# Design review: an antibody Fv against Streptomyces spore-associated protein A

Target, spore-associated protein A (possibly one domain): MLTAASLALATPASAAGGIVPYNGACGSGYSVIDYKNISLFGGSDSATVYLTYNGRKNCAVTIQFRTDYKVDMKAAIRVSGGAWDIDSGDYYHYAGPVYTLTNSAGQCVDWYGGFHGIYDGEDNSHCG

Starting Fv, numbered sequentially along each chain: VH: EVKLVESGGGLVQPGGSLRLACATSGFEDDGPLISWVRQPPGKALEWLGFIVESDDGVTTEYSASVKGRFTISRDNSQSSLYLQMNTLRAEDSATYYCARYSDGETSDFSYWGQGTLVTVSA VL: DIVMTQSPSSLAVSAGEKVTMNCKSSQSYPAADPLPGVEAWYQQKPGQSPKLLIYWLSKRYSGVPDRFTGSGSGTDFALTISSVQAEDLAVYYCKQNYKQFTFGGGTKLEIK

In silico complex, binder last:
């Protein structure tokens, strides 16, 4: 009998110009369950948006690979159909954390990251 | 007052090279993110790449359509940007613009130069 | 790659008429209101460089008259001009930022 064990997705391995490791910004109790990598033109510069979950709410954070310049970065999340929580600005390191404003257990979430004004994410996801 | 002015366009043969300049002034921040964007006659705009100041100098990136042929650079004063175009083809014929990406509000191209025309013909 | 398809490719209307022009993305965006940088509209008058009209799907850029309205969701986006003026003669381009920058092919607006 498998009793409701959540399978947390392991954080991606660190790589130069690739996927950036999760930095823990969502706080204790949140585990990574998904991510998207935002590459500029397939080059070595990138950002990674992480989707995390703590058993009740989801959280997103977008983390830049490089830390030597500020750039337009965003993190956004909502329960699908609901109100967005958005962090947007020029950051060296990361945008977010942002959280579903209500309990998202068993509900779909819409989530995305932005980097240099280019976005990636998913709507109506993780509905279970 | 923010100002972007392109120059250096002209007629060039296929396989040739051309260097465009973008003179910048009036920006409150040092080293703003500036993009090159082109528009073939009667066709859609195409983002080519960008340059931004970084702690290690500059960071540049290029679209797949021009990567390896075009190089974006900045002079020591950072008042001018350049687009070096090599191995030119007929499909590179366009008006070339420099544009500021993101003005702190929009996350979009809010300042544009007037453009400089490049014609590549045999 | 993502393709942005604008329709109609051109149209002609009388001054004072309402115009809606459309932009369709080959892929669905995450929806938001406002959504930072997902979709924008540019105006290019004859012989001029593009000008930003609408950013973040529906926000008017500084100095843009309130007759210009951006809207949309999913793959379908629209620019509406509520009462067209003579100075609105231009080509209008949509742009999207999902996974890459992509401009549409343009809609040419003429005034009869």
């Amino acid at each position: 009998m498998l009793t409701a064990a959540s399978l947390a997705l392991a954080t991606p391995a660190s790589a130069a110009g690739g996927i950036v490791p999760y930095n823990g910004a969502c706080g204790s109790g949140y585990s990574v369950i998904d991510y998207k990598n935002i590459s500029l033109f397939g080059g070595s510069d990138s950002a990674t948006v992480y989707l995390t979950y703590n058993g009740r709410k989801n959280c997103a954070v977008t983390i830049q690979f490089r830390t030597d310049y500020k750039v337009d970065m965003k993190a956004a999340i909502r329960v699908s159909g609901g109100a967005w929580d958005i962090d947007s600005g020029d950051y060296y390191h990361y945008a977010g954390p942002v959280y579903t404003l209500t309990n998202s257990a068993g509900q779909c979430v819409d989530w995305y990251g932005g980097f240099h004004g280019i976005y990636d994410g998913e709507d109506n996801s993780h509905c279970g | 007052e923010v100002k972007l002015v392109e120059s250096g366009g002209g007629l060039v043969q296929p396989g040739g090279s051309l260097r465009l300049a973008c003179a910048t002034s009036g920006f409150e921040d040092d080293g703003p993110l500036i993009s090159w964007v082109r528009q073939p006659p009667g066709k859609a705009l195409e983002w080519l790449g960008f340059i931004v100041e970084s702690d290690d100098g500059v960071t540049t990136e290029y679209s797949a359509s021009v990567k390896g042929r075009f190089t974006i650079s900045r002079d020591n004063s950072q008042s001018s940007l350049y687009l070096q175009m090599n191995t030119l083809r007929a499909e590179d014929s366009a008006t070339y613009y420099c544009a500021r990406y993101s003005d702190g509000e929009t996350s979009d191209f809010s300042y544009w130069g007037q453009g400089t025309l490049v014609t590549v013909s045999a | 790659d993502i393709v942005m398809t604008q329709s109609p490719s051109s149209l002609a209307v009388s001054a004072g008429e309402k115009v809606t022009m459309n932009c369709k993305s080959s892929q669905s965006y995450p929806a938001a209101d406002p959504l930072p940088g997902v979709e924008a509209w540019y105006q290019q008058k004859p012989g001029q460089s593009p000008k930003l009209l609408i950013y973040w799907l529906s926000k008017r850029y500084s100095g843009v008259p309130d007759r210009f309205t951006g809207s949309g969701s999913g793959t379908d986006f629209a620019l509406t001009i509520s009462s067209v003026q003579a100075e609105d003669l231009a080509v209008y381009y949509c742009k999207q930022n999902y996974k890459q920058f992509t401009f549409g092919g343009g809609t040419k607006l003429e005034i009869k």

All structures and binding effects here are computational predictions, not experimental measurements.

## Mutant 1

Following heavy G31D, heavy Y101K and light L35M, the complex shows improved predicted binding. Light M35 keeps the leucine's contact with target Y112 and adds W84 and Y119, suggesting that flexible methionine suits this aromatic patch. Heavy K101 leaves target H116 and G117 for the oppositely charged D72. Heavy D31 finds no steady partner, and light N97 loses a hydrogen bond to target G117. All three substitutions enter the working design.

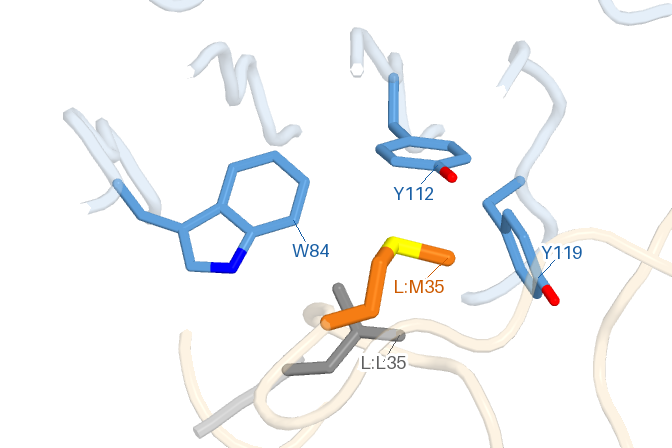
Light L35M, with the old side chain gray, the new one orange, and target W84, Y112 and Y119 blue. The close-ups each come from a single predicted structure, whose polar contacts are dashed; the text counts only contacts that most of the models share.

## Mutant 2

In the presence of heavy D55E, heavy G104S and light K99M, modelled binding appears diminished. Light M99 keeps its backbone hydrogen bond to target Y119 but loses contact with D120, which plausibly prefers a positive neighbour. Heavy E55 behaves like the aspartate, while heavy S104 moves a backbone bond from target D90 to S88 and meets G89. The working design stands.

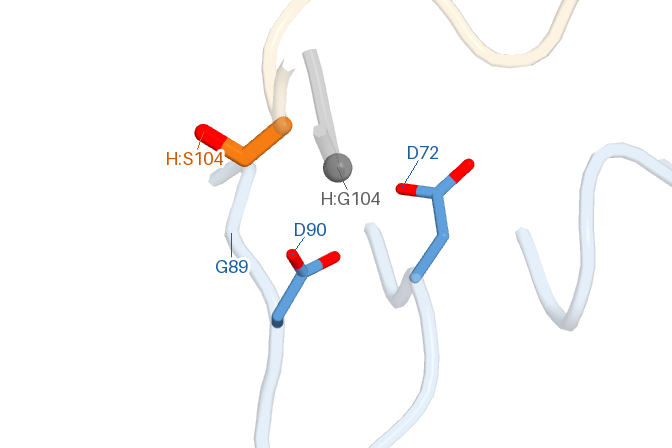
Heavy G104S beside target D72, G89 and D90.

## Mutant 3

The mutant carries heavy F50I, heavy G104R and light P30R; predicted binding is greatly diminished. Heavy I50 only grazes target L40 and H116, where the larger ring rests firmly. Heavy R104 loses the backbone bond to target D90, and light R30 merely brushes target D123. These uncompensated losses probably explain the drop, and nothing is kept.

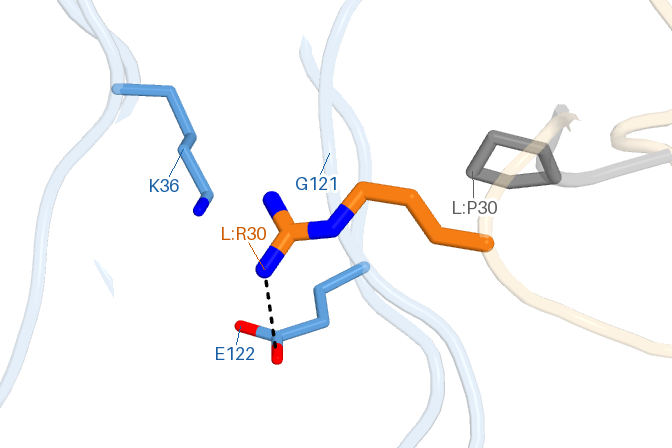
Light P30R near target K36, G121 and E122, with the old binder laid onto the new pose.

## Mutant 4

Following light P30R, D33G and M35F, the complex shows severely impaired predicted binding. Light F35 lies against target A76 and I86, abandoning W84, Y112 and Y119, perhaps because a rigid ring cannot follow methionine's path. Light G33 loses faint contacts with target R78 and W84, while light R30 settles against target D123. The set is dropped.

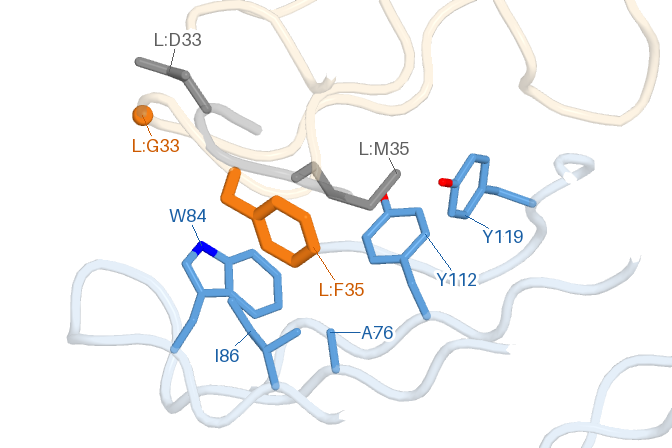
Light M35F and D33G with target A76, W84, I86, Y112 and Y119.

## Mutant 5

With light Y29F, Y98Q and F101W present, computed binding appears diminished. Light Q98 gives up the tyrosine's packing against target Y119 and D120 and its hydrogen bond to D120, a likely cost. Light F29 loses a faint touch on target Y119. Light W101 trades target F41 for H116 and a bond to the G117 backbone. None is retained.

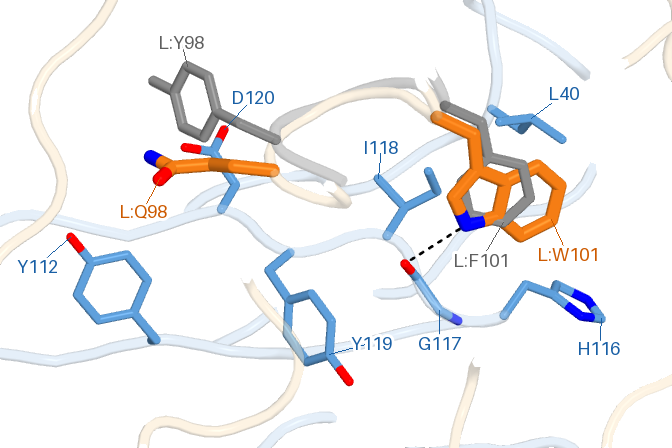
Light F101W and Y98Q around target H116, G117, I118, Y119 and D120.

## Mutant 6

The mutant combines heavy D56S, heavy G104S and light K99R; predicted binding is enhanced. Heavy S56 replaces a likely repulsion from target D68 with hydrogen bonds to R66 and D68. Light R99 adds a salt bridge to target D120. Heavy S104 nestles against target D72 and G89, its backbone bonding to K74 instead of D90. Since heavy G104S also occurs in mutant 2, its own worth is uncertain. All three join the working design.

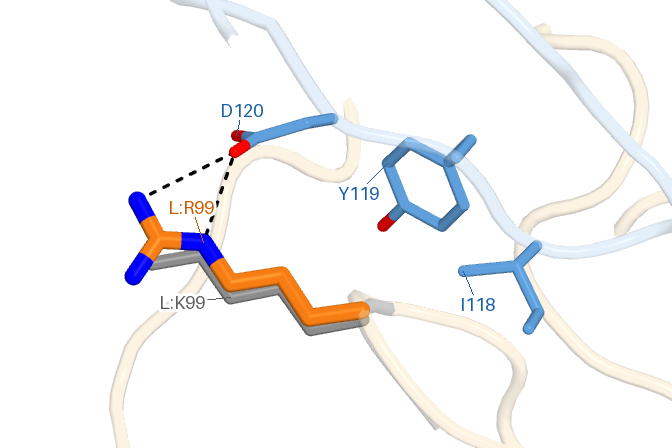
Light K99R beside target I118, Y119 and D120.

## Mutant 7

Following light D33I and P34S, the complex shows improved predicted binding. Two nearly idle CDR-L1 positions gain partners. Light I33 lays a hydrophobic side chain on target Y112. Light S34 hydrogen-bonds to target R78 and D123, where proline only skims W84; serine offers both a hydroxyl and a backbone NH that proline lacks. Both substitutions carry forward.

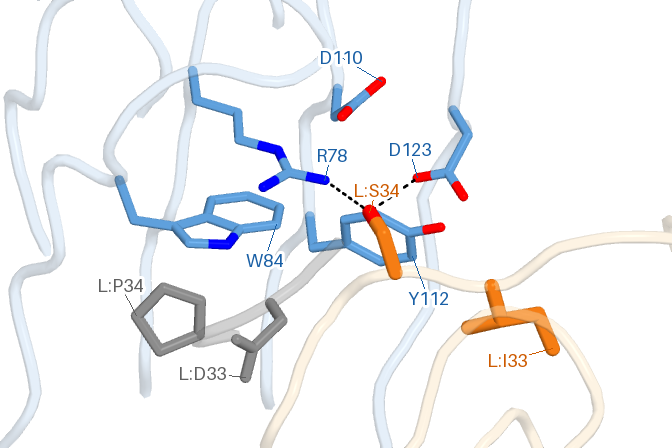
Light P34S and D33I near target R78, W84, Y112 and D123, with the old binder laid onto the new pose.

## Mutant 8

In the presence of heavy S56G, heavy S104Y and light N97P, modelled binding appears sharply diminished. Heavy G56 bonds to target D68 only through its backbone, and heavy Y104 exchanges backbone bonds with target K74 and S88 for contact with D90. Light P97 still pairs with target Y119. The binder shifts, gaining contacts elsewhere but separating heavy K101 from target D72 and heavy S107 from target K74. Tyrosine's bulk may displace CDR-H3. The working design is unchanged.

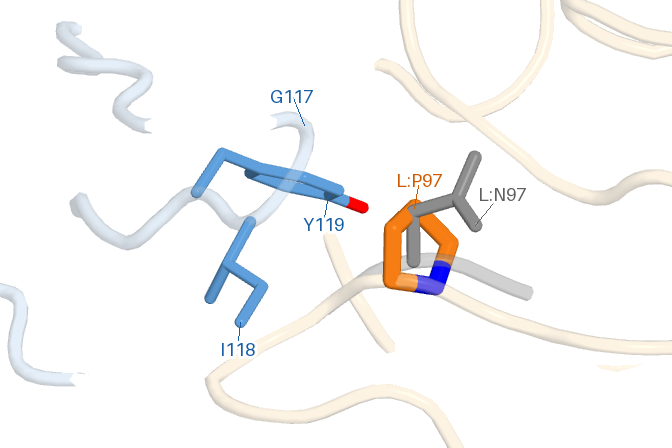
Light N97P beside target G117, I118 and Y119.

## Mutant 9

The mutant carries light S34E and N97W; expected binding is greatly diminished. The binder cannot be placed reliably, so new contacts are unknown. Glutamate might repel target D123, a partner of light S34, and tryptophan might crowd the backbone pairing with target Y119. Neither is kept.

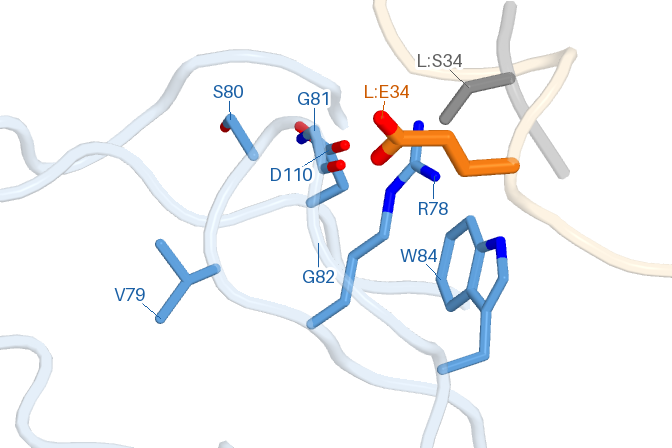
Light S34E near target R78, W84 and D110, with the mutant laid onto the earlier design's pose.

## Mutant 10

Following light R99K and Q100T, the complex shows improved predicted binding. The restored light K99 still contacts target Y119 and D120, losing arginine's salt bridge but also its closeness to the positive target K36. Light T100, like glutamine, only grazes target I118. Relieved repulsion may help, yet heavy D30 and D31 now approach target acids, so the contacts do not fully explain the gain. Both substitutions enter the working design.

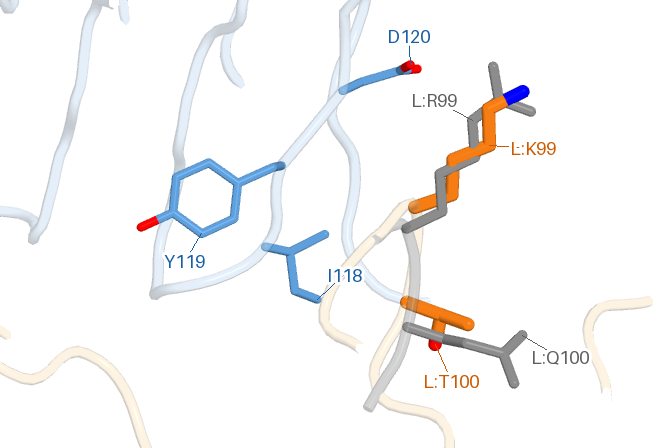
Light R99K and Q100T with target I118, Y119 and D120.

## Mutant 11

With light W56Y and T100I present, computed binding appears strongly diminished. Light W56 rests against target K74 and Y119, which the smaller tyrosine scarcely reaches. Light I100 remains marginal at target I118, and heavy D30 and D31 no longer crowd target acids. Lost ring surface seems the likelier cause, though it is not tested alone. Both are discarded.

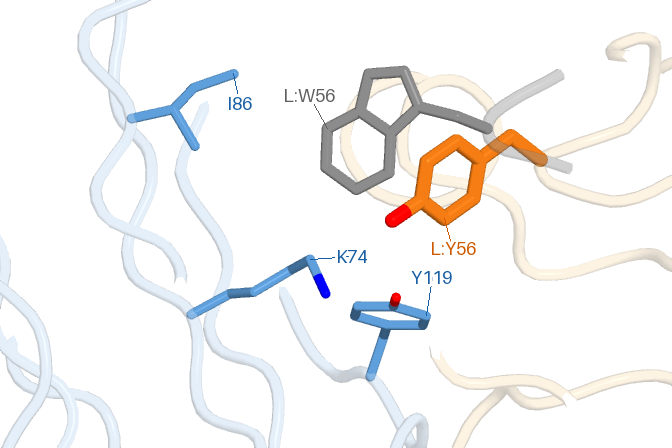
Light W56Y beside target K74, I86 and Y119.

## Mutant 12

The mutant pairs light P36V with N97W; predicted binding is greatly diminished. No dependable arrangement of the complex emerges. In the working design, light P36 only skims target W84, whereas light N97 sits against target Y119. Tryptophan, shared with mutant 9, is therefore the stronger suspect. Neither carries forward.

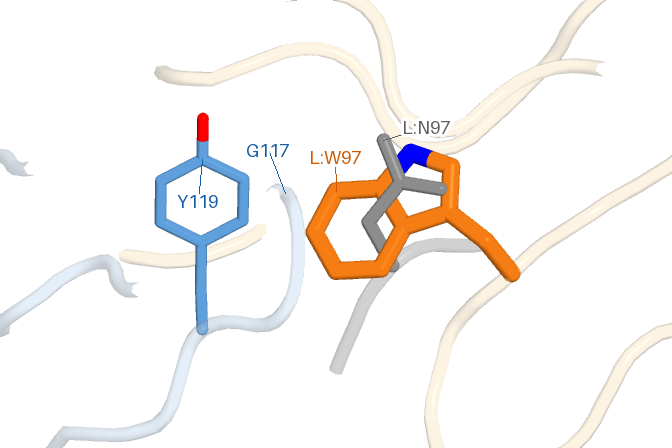
Light N97W with target G117 and Y119.

## Mutant 13

Following heavy V52L, heavy S107R and light N97I, the complex shows severely impaired predicted binding. The model is again too uncertain to assign contacts. At risk are the packing of heavy V52 against target Y69, the bonds from heavy S107 to target D72 and K74, and the pairing of light N97 with target Y119. The working design stands.

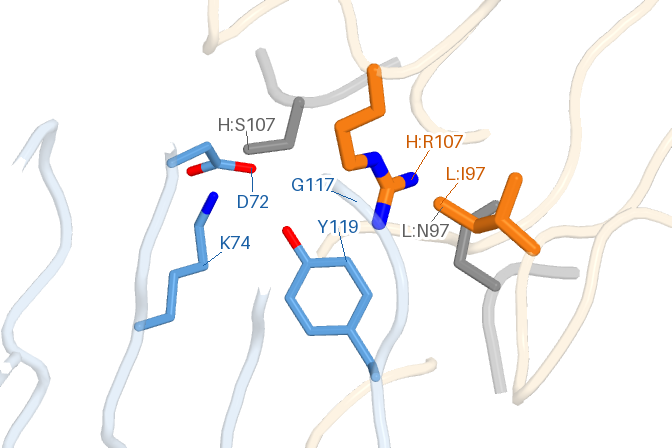
Heavy S107R and light N97I with target D72, K74, G117 and Y119.

## Mutant 14

In the presence of heavy S104Q and light M35T, modelled binding appears sharply diminished. Heavy Q104 loses target D72, K74 and G89 and just brushes D90. Light T35 loses target A76, Y112 and Y119 and only grazes W84. Glutamine may be too long for its site, and threonine too short. Heavy D30 and D31 sit farther from target acids, evidently not enough to compensate. Both substitutions are dropped.

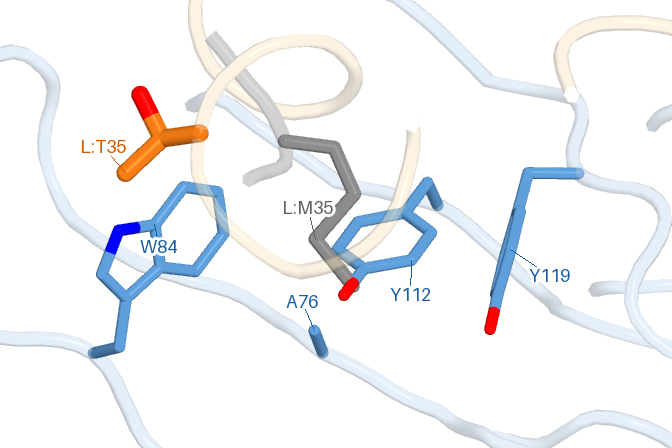
Light M35T among target A76, W84, Y112 and Y119.

## The final design and what the target wants

Mutant 10 is the best overall, with a confidently modelled interface and far better predicted binding than the start. It carries heavy G31D, D56S, Y101K and G104S, and light D33I, P34S, L35M and Q100T.

Final sequences: VH: EVKLVESGGGLVQPGGSLRLACATSGFEDDDPLISWVRQPPGKALEWLGFIVESDSGVTTEYSASVKGRFTISRDNSQSSLYLQMNTLRAEDSATYYCARKSDSETSDFSYWGQGTLVTVSA VL: DIVMTQSPSSLAVSAGEKVTMNCKSSQSYPAAISMPGVEAWYQQKPGQSPKLLIYWLSKRYSGVPDRFTGSGSGTDFALTISSVQAEDLAVYYCKQNYKTFTFGGGTKLEIK

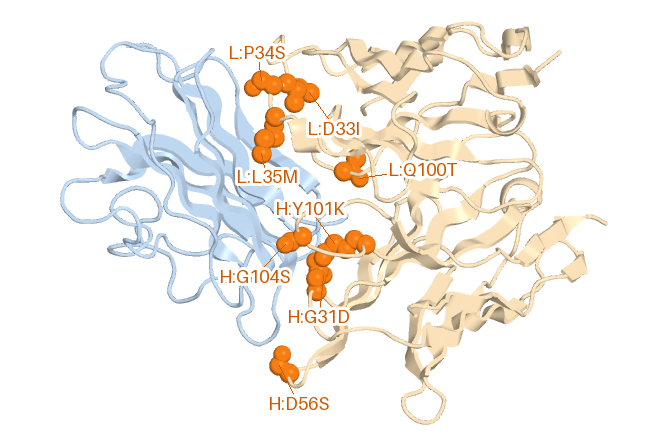
The whole final complex, target pale blue and binder pale orange, with side chains that differ from the start as orange spheres.

Substitutions always come in groups here, so preferences at single positions are inferences. On the light chain, the predictions favor enclosing target Y119 with flexible M35, broad W56 and the backbone bonds of N97 and K99. They also favor aromatic light Y98 and positive K99 beside target D120, hydrophobic light I33 on target Y112, and small, polar light S34 at target R78 and D123.

On the heavy chain, they favor aromatic F50 against target L40 and F41, neutral, hydrogen-bonding S56 at target R66 and D68, and positive K101 near target D72 and D90. Small serines at heavy 104 and 107 suit the surface around target D72 and K74.

The predictions argue against replacing light N97, placing arginine at light 30, or putting a short or rigid side chain at light 35. They likewise disfavor an acid at heavy 56, long or bulky residues at heavy 104, and smaller replacements for heavy F50 or light W56.